# Nanobody substitutions against a Ferroplasma aldolase family protein

The target is a dihydroneopterin aldolase family protein from Ferroplasma sp.

Target sequence: MLDPARKYFHCTDRERAIFEAGIKLGGIFHQYIGVPVNEGNIKEISRAIEKSVSVQPFVKHVSVEINLGGQSTSFQYTSLSGEMMDVRLTVEYNGQVVRAGMHYVQDLNYPLMYLEE

Starting nanobody, numbered sequentially along the chain: QVQLVESGGGLVQAGGSLRLSCTASGRTSSIYTMAWFRQAPGKEREFLATVRWSDGSAYYMDSVKGRFTISRDKGKNTVYLQMDSLKPEDTAVYYCTANLNPYKTELYWGQGTQVTVSS

Here is the predicted structure of the unmutated complex.
Amino acid sequence: MLDPARKYFHCTDRERAIFEAGIKLGGIFHQYIGVPVNEGNIKEISRAIEKSVSVQPFVKHVSVEINLGGQSTSFQYTSLSGEMMDVRLTVEYNGQVVRAGMHYVQDLNYPLMYLEE
Amino acid sequence: QVQLVESGGGLVQAGGSLRLSCTASGRTSSIYTMAWFRQAPGKEREFLATVRWSDGSAYYMDSVKGRFTISRDKGKNTVYLQMDSLKPEDTAVYYCTANLNPYKTELYWGQGTQVTVSS
Repeated sequence: MLDPARKYFHCTDRERAIFEAGIKLGGIFHQYIGVPVNEGNIKEISRAIEKSVSVQPFVKHVSVEINLGGQSTSFQYTSLSGEMMDVRLTVEYNGQVVRAGMHYVQDLNYPLMYLEE
Repeated sequence: QVQLVESGGGLVQAGGSLRLSCTASGRTSSIYTMAWFRQAPGKEREFLATVRWSDGSAYYMDSVKGRFTISRDKGKNTVYLQMDSLKPEDTAVYYCTANLNPYKTELYWGQGTQVTVSS
């Protein structure tokens, strides 16, 4: 894939892929927190997030699940927060594949963005 | 705490347009997002669109995408809903909401304004 920004990066291809994965996860978190959600719209919102991210450079796969837990019912809206999101992301840059995600880690009390393997 | 007051509702013919406003008072410096909902008689409340307060970026549900435009004026603490190409099925009470903390799930609600679209 042609990368016109390559000259601005002084890193390995794997380091670039990790950086791009981090940017995508940060964007998902920042752009979608605060959207009202309930059982009736979480599939549409999840698909909208996946579609928006899937067209970005270097994205090979993205999966977004929104878990309402006991915080909302089918008729009551709540505001989307990071603790509700389970994201899996695969980025490929110049043959380097990076798998990353975002998941709420209970004992950290934090929606952790992480690398796999 | 924040108080939200909607205005701009009324009677309009199908195909027409209407602009709703919602003005926030109180803890307005904490506003993270504002949103519009509606509730038709006998139906559940339906989320329509939301705007992020810092940069004005918007998200729309498919049911209104292309016909409704959400926008905000930070200086007036006001969110707007421009509704175009109105249909009788858009008849509802329209509600404004605010989220004041990106790490909390609470929504603050206005009292609503009636929109009636006649065929």

Every structure and binding outcome here is a computed prediction, with no experimental measurement behind it.

## CDR2 and CDR1 contacts

Q: Binder Arg52 in CDR2 rests against target His30 and Gln31 and hydrogen-bonds to the His30 backbone. Does p.Arg52Lys raise predicted binding?

A: It does. Lysine gives up the packing but bonds to the backbones of both His30 and Ile33, perhaps because its compact amine fits between their carbonyls. This candidate becomes the reference, the design to beat.

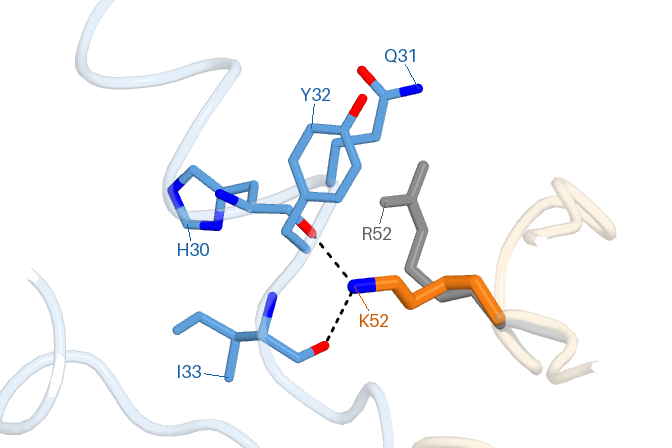
The p.Arg52Lys site, with the old side chain gray, the new one orange, and target His30, Gln31, Tyr32 and Ile33 blue. Throughout, dashed lines are the polar contacts of just the one model drawn; the text goes by what most predictions agree on, which may be fewer bonds.

Q: Binder Tyr59 in CDR2 lies against target Tyr32, Val35, Ile45 and Ala48. Should I expect p.Tyr59Glu to boost binding?

A: No, expect a steep decline. Glutamate only grazes target Gln31 and Tyr32, and binder Asp62 stops packing against target Glu44. A charge probably suits this largely nonpolar patch poorly.

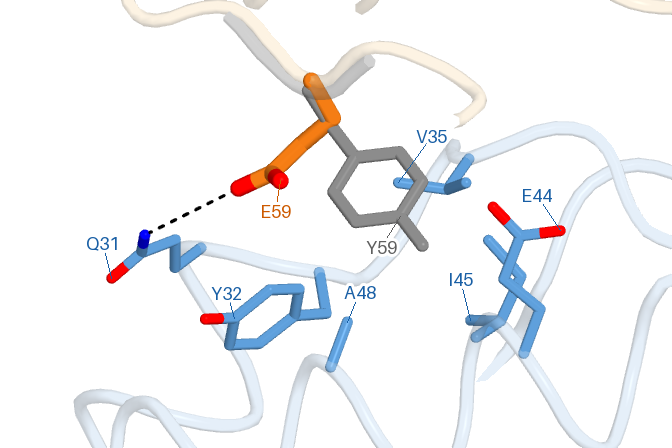
The p.Tyr59Glu site with target Tyr32, Val35, Ile45 and Ala48.

Q: The binder's own Tyr32, in CDR1, touches target Ile33 and Gly34. With p.Tyr32Phe, is the binder predicted to become less sticky?

A: No, about equally sticky. Phenylalanine keeps both contacts, so the hydroxyl seems dispensable. The reference retains tyrosine.

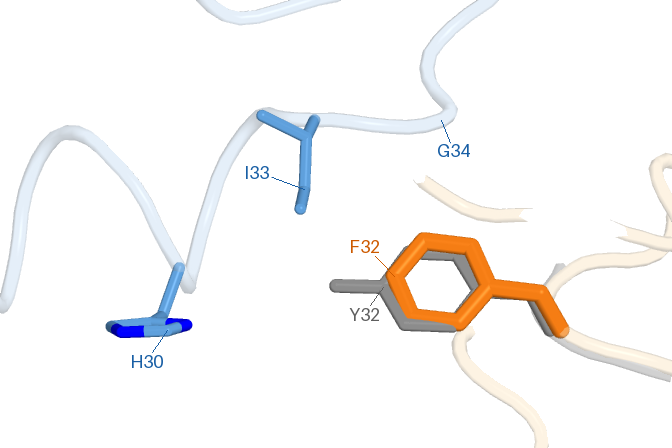
The p.Tyr32Phe site with target His30, Ile33 and Gly34.

## Along and beside the target's strands

Q: Binder Leu107 in CDR3 sits against target Tyr77 and Thr78. Does p.Leu107Ser leave predicted binding better or worse than the reference?

A: Much worse. The model finds no reliable binding position, suggesting that small, polar serine cannot replace leucine's hydrophobic contact.

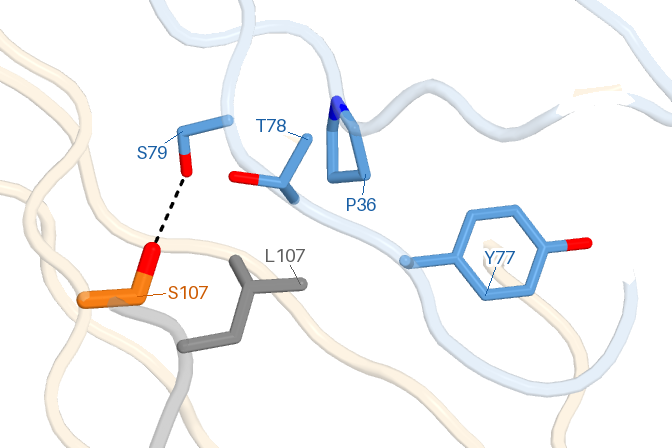
The p.Leu107Ser site with target Pro36, Tyr77, Thr78 and Ser79.

Q: Binder Thr50 in CDR2 meets target Val35 and Pro36. Which way does predicted affinity move with p.Thr50Ile?

A: Sharply downward. Isoleucine keeps only Val35, and binder Tyr32 and Thr33 lose their hold on target Gly34, including a hydrogen bond. Its particular shape may nudge CDR1 off the strand.

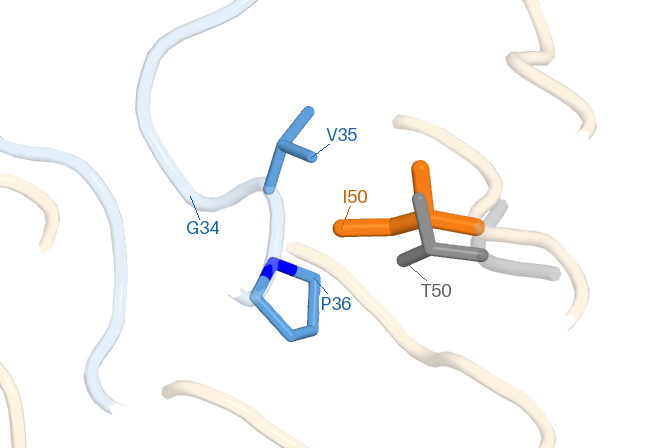
The p.Thr50Ile site with target Gly34, Val35 and Pro36.

Q: Binder Tyr59 covers target Tyr32, Val35, Ile45 and Ala48. Does p.Tyr59His raise predicted binding?

A: It doesn't; it lowers it. Histidine packs against target Gln31 and Tyr32 but misses the other three, and binder Asn99 loses its packing with target Ser79. The smaller, more polar ring probably cannot span the patch.

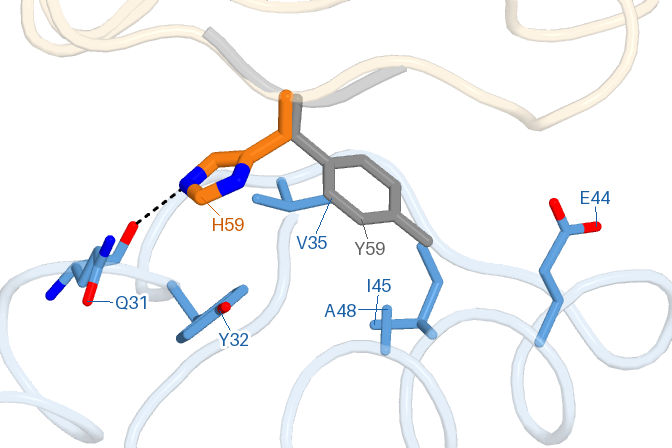
The p.Tyr59His site with target Gln31, Tyr32, Val35, Ile45 and Ala48.

Q: Binder Ala35 in CDR1 touches target Pro36. Should I expect a binding boost from p.Ala35Lys?

A: No, expect a large drop. No dependable complex emerges, plausibly because a long, charged side chain crowds the proline.

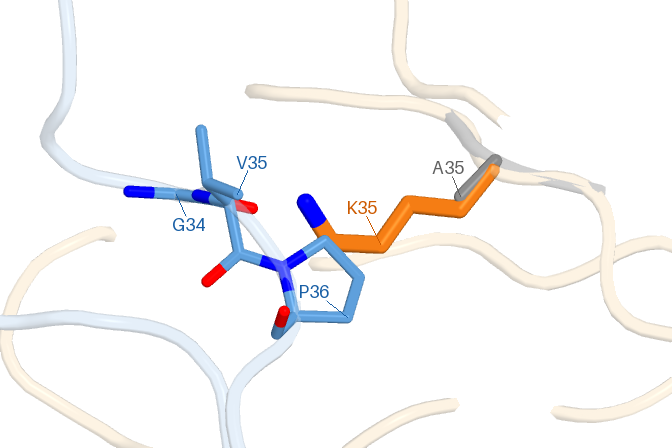
The p.Ala35Lys variant laid onto the earlier design's pose, with target Gly34, Val35 and Pro36.

Q: Binder Tyr32 contacts target Ile33 and Gly34, Ala35 meets Pro36, Tyr59 covers the patch around Ile45, and Leu107 meets Tyr77 and Thr78. With p.Tyr32His/p.Ala35Pro/p.Tyr59His/p.Leu107Val, does the modelled binder become less sticky?

A: Yes, far less sticky, and its placement is uncertain. His59 already hurts alone, but the contributions of the other substitutions cannot be separated.

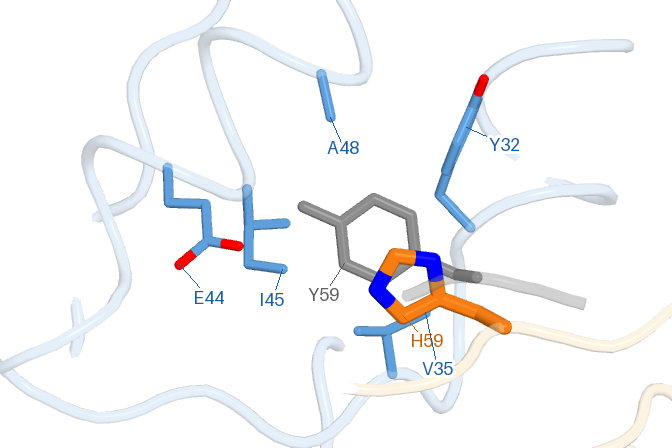
The p.Tyr59His site in this candidate, with target Tyr32, Val35, Ile45 and Ala48.

Q: Binder Thr33 and Lys52 bond to the target backbone, at Gly34 and at His30 and Ile33 respectively; Ala35 touches Pro36, and Lys104 in CDR3 grazes Ser79. Is predicted binding better or worse with p.Thr33Lys/p.Ala35Tyr/p.Lys52Arg/p.Lys104Tyr?

A: Far worse, with no trustworthy docking arrangement. Restoring Arg52 undoes an earlier gain, and larger residues at binder positions 33 and 35 may crowd the strand, but no single cause is isolated.

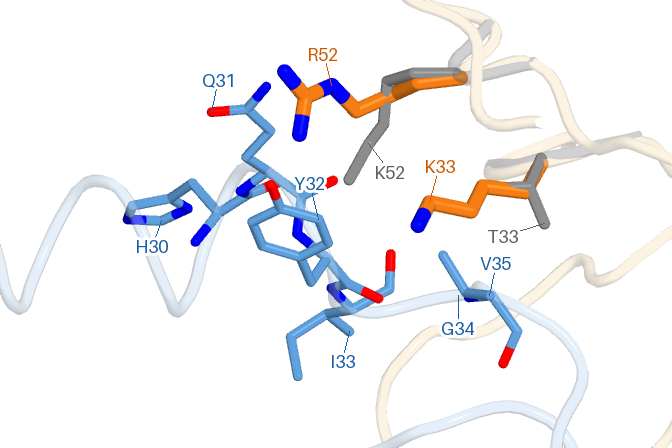
The p.Lys52Arg and p.Thr33Lys sites laid onto the earlier design's pose, with target His30 through Val35.

## Around target Pro36 and the nearby helix

Q: Binder Leu107 contacts target Tyr77 and Thr78. In which direction does p.Leu107Phe move predicted affinity?

A: Upward. Phenylalanine keeps both and adds target Pro36 and Ser79, so its broad ring probably bridges the two strands. Binder Pro102 gains contact with target Ile33 and a backbone hydrogen bond to Ser79, while binder Tyr103 reaches Ser81. CDR1 loosens on Gly34 and Pro36, losing Thr33's hydrogen bond. This candidate becomes the reference.

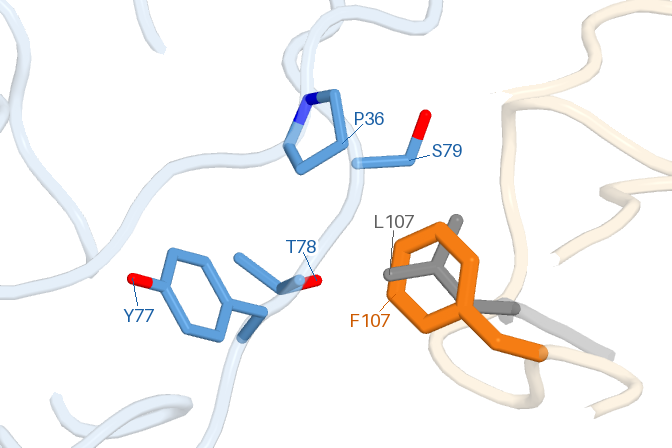
The p.Leu107Phe site with target Pro36, Tyr77, Thr78 and Ser79.

Q: Binder Thr50 still rests on target Val35 and Pro36. Does p.Thr50Met raise predicted binding?

A: It doesn't; binding is essentially flat. Methionine also reaches target Gly34, and binder Lys52 regains a bond to Ile33, but Pro102's bond to Ser79 disappears. The gains and loss may cancel, and the reference stays.

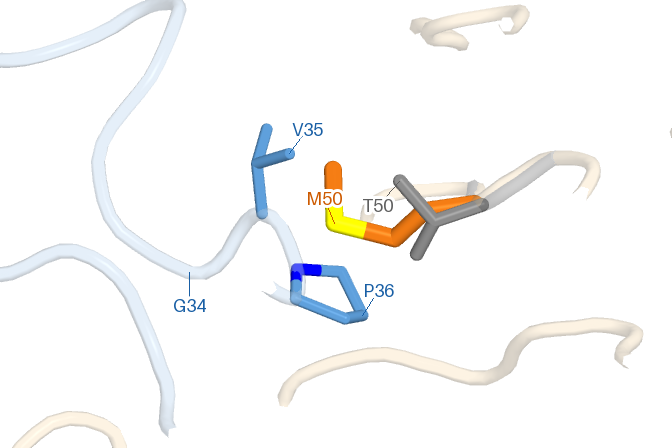
The p.Thr50Met site with target Gly34, Val35 and Pro36.

Q: At that same contact with target Val35 and Pro36, should I expect p.Thr50Val to boost binding?

A: No, expect little change, so the reference keeps threonine. Valine, nearly the same shape, preserves both contacts, though binder Pro102 lets go of target Ile33 and Ser79. The contacts don't fully explain why isoleucine, tested before Phe107 arrived, fares so much worse than valine or methionine.

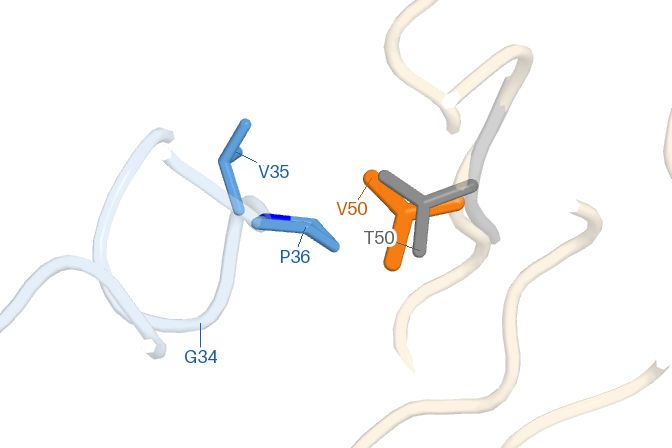
The p.Thr50Val site with target Gly34, Val35 and Pro36.

Q: Binder Tyr59 still spans target Tyr32, Val35, Ile45 and Ala48. Is the binder predicted to be less sticky with p.Tyr59Asn?

A: Yes, much less. Asparagine retains only target Tyr32, and CDR3 loses its Pro102 bond to Ser79 and its Tyr103 contact with Ser81. Like glutamate and histidine, it seems too small and polar for this patch.

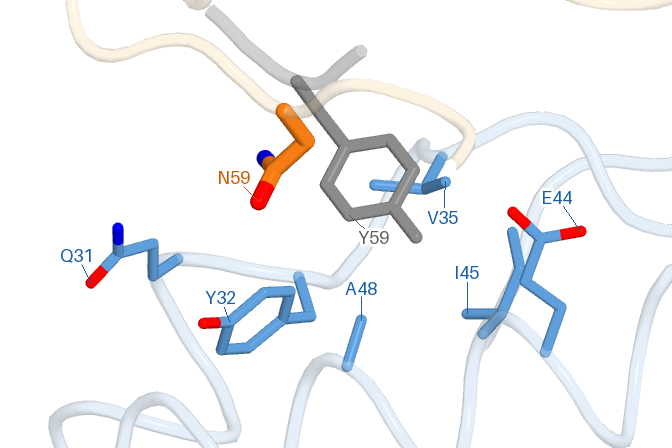
The p.Tyr59Asn site with target Tyr32, Val35, Ile45 and Ala48.

## CDR3 and the region around target Ser79

Q: Binder Tyr32 touches target Ile33, Ala35 grazes Pro36, Asn99 in CDR3 hydrogen-bonds to Ser79, and Phe107 covers Pro36 and Tyr77 through Ser79. Does p.Tyr32Trp/p.Ala35Leu/p.Asn99Gly/p.Phe107Leu leave modelled binding better or worse?

A: Much worse, and the binder shifts. Trp32 reaches target Ile33, Gly34 and Ser79, but Leu35 and Leu107 hardly touch the target, and Gly99 makes no lasting contact. Despite new contacts elsewhere, framework Phe37, Arg45 and Phe47 lose links to target Pro36, Tyr77 and Val35 respectively. Giving up Phe107 probably contributes, though all four change together.

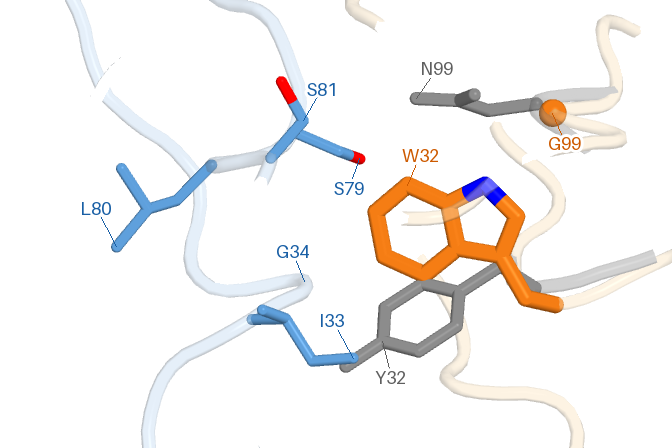
The p.Tyr32Trp and p.Asn99Gly sites, with the old binder laid onto the new pose, beside target Ile33, Gly34 and Ser79.

Q: Binder Asn99 hydrogen-bonds to target Ser79. Which way does predicted affinity go with p.Asn99Arg?

A: Steeply downward. The model cannot place the binder with confidence, perhaps because arginine's bulk and charge do not fit beside the strand.

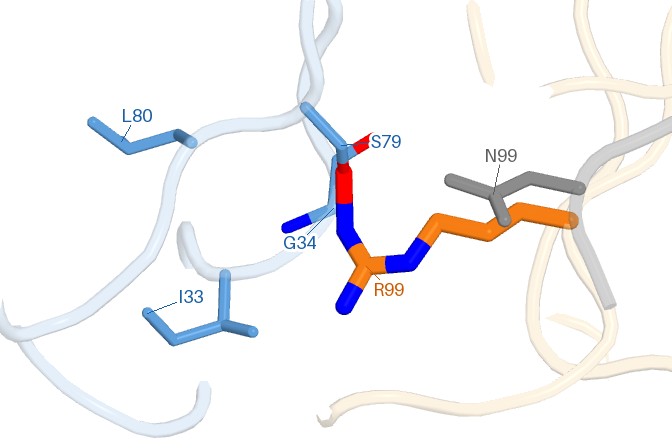
The p.Asn99Arg site with target Ile33, Gly34, Ser79 and Leu80.

Q: Binder Tyr32 meets target Ile33, Thr50 meets Val35 and Pro36, Lys104 brushes Ser79, and Thr105 in CDR3 rests on Thr78. Does p.Tyr32Phe/p.Thr50Val/p.Lys104Ser/p.Thr105Gly raise predicted binding?

A: It does, and all four are kept. Phe32 contacts target Ile33 and Gly34, Val50 keeps both partners, Ser104 has no stable contact, and Gly105 skims Tyr77 through Ser79. Binder Asn99 and Pro102 lose their bonds to Ser79, so the contacts don't explain the gain. Phe32 and Val50 each change little alone, hinting at the CDR3 pair or a combined effect.

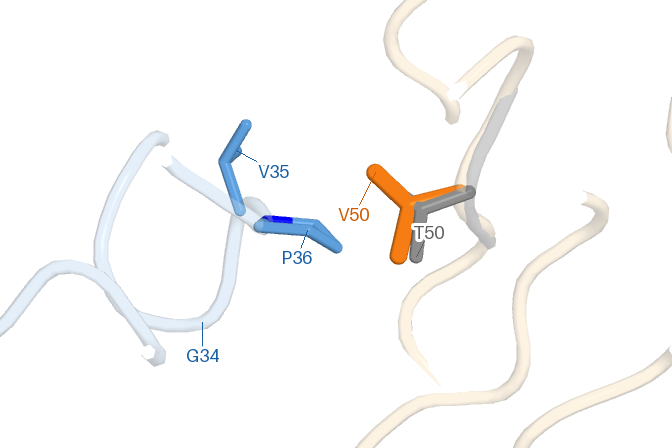
The p.Thr50Val site in this candidate, with target Gly34, Val35 and Pro36.

## The interface as a whole

The best design carries p.Tyr32Phe/p.Thr50Val/p.Arg52Lys/p.Lys104Ser/p.Thr105Gly/p.Leu107Phe. It is predicted to bind far better than the start, with a confidently modelled interface.

Final sequence: QVQLVESGGGLVQAGGSLRLSCTASGRTSSIFTMAWFRQAPGKEREFLAVVKWSDGSAYYMDSVKGRFTISRDKGKNTVYLQMDSLKPEDTAVYYCTANLNPYSGEFYWGQGTQVTVSS

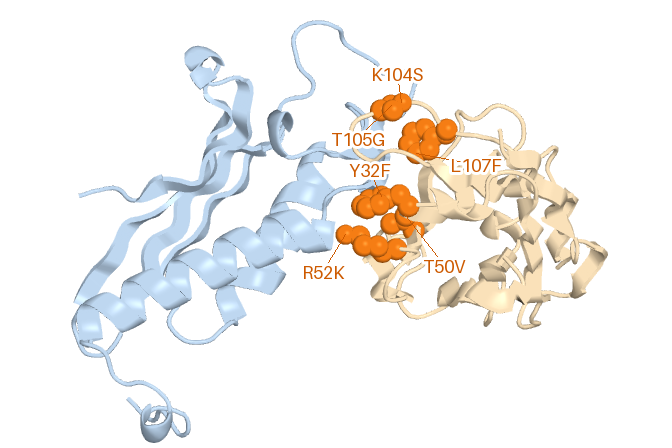
The final complex, with the target pale blue, the binder pale orange, and side chains that differ from the start as orange spheres.

The predictions favor aromatic cover for the target's nonpolar surfaces: binder Tyr59 across target Tyr32, Val35, Ile45 and Ala48, and binder Phe107 across Pro36 and Tyr77 through Ser79. They prefer lysine to arginine at binder position 52, facing the target His30 backbone. Framework Phe37, Arg45 and Phe47 hold the region around target Pro36 and Tyr77, while Met61 and Asp62 lie by target Glu44, though none of these is varied.

On the binder, position 32 accepts tyrosine or phenylalanine, and position 50 accepts threonine, valine or methionine. Small residues at 104 and 105 suit the best design, without individual credit. The predictions argue against smaller polar residues at 59, serine at 107, isoleucine at 50, and long, charged side chains at 35 or 99.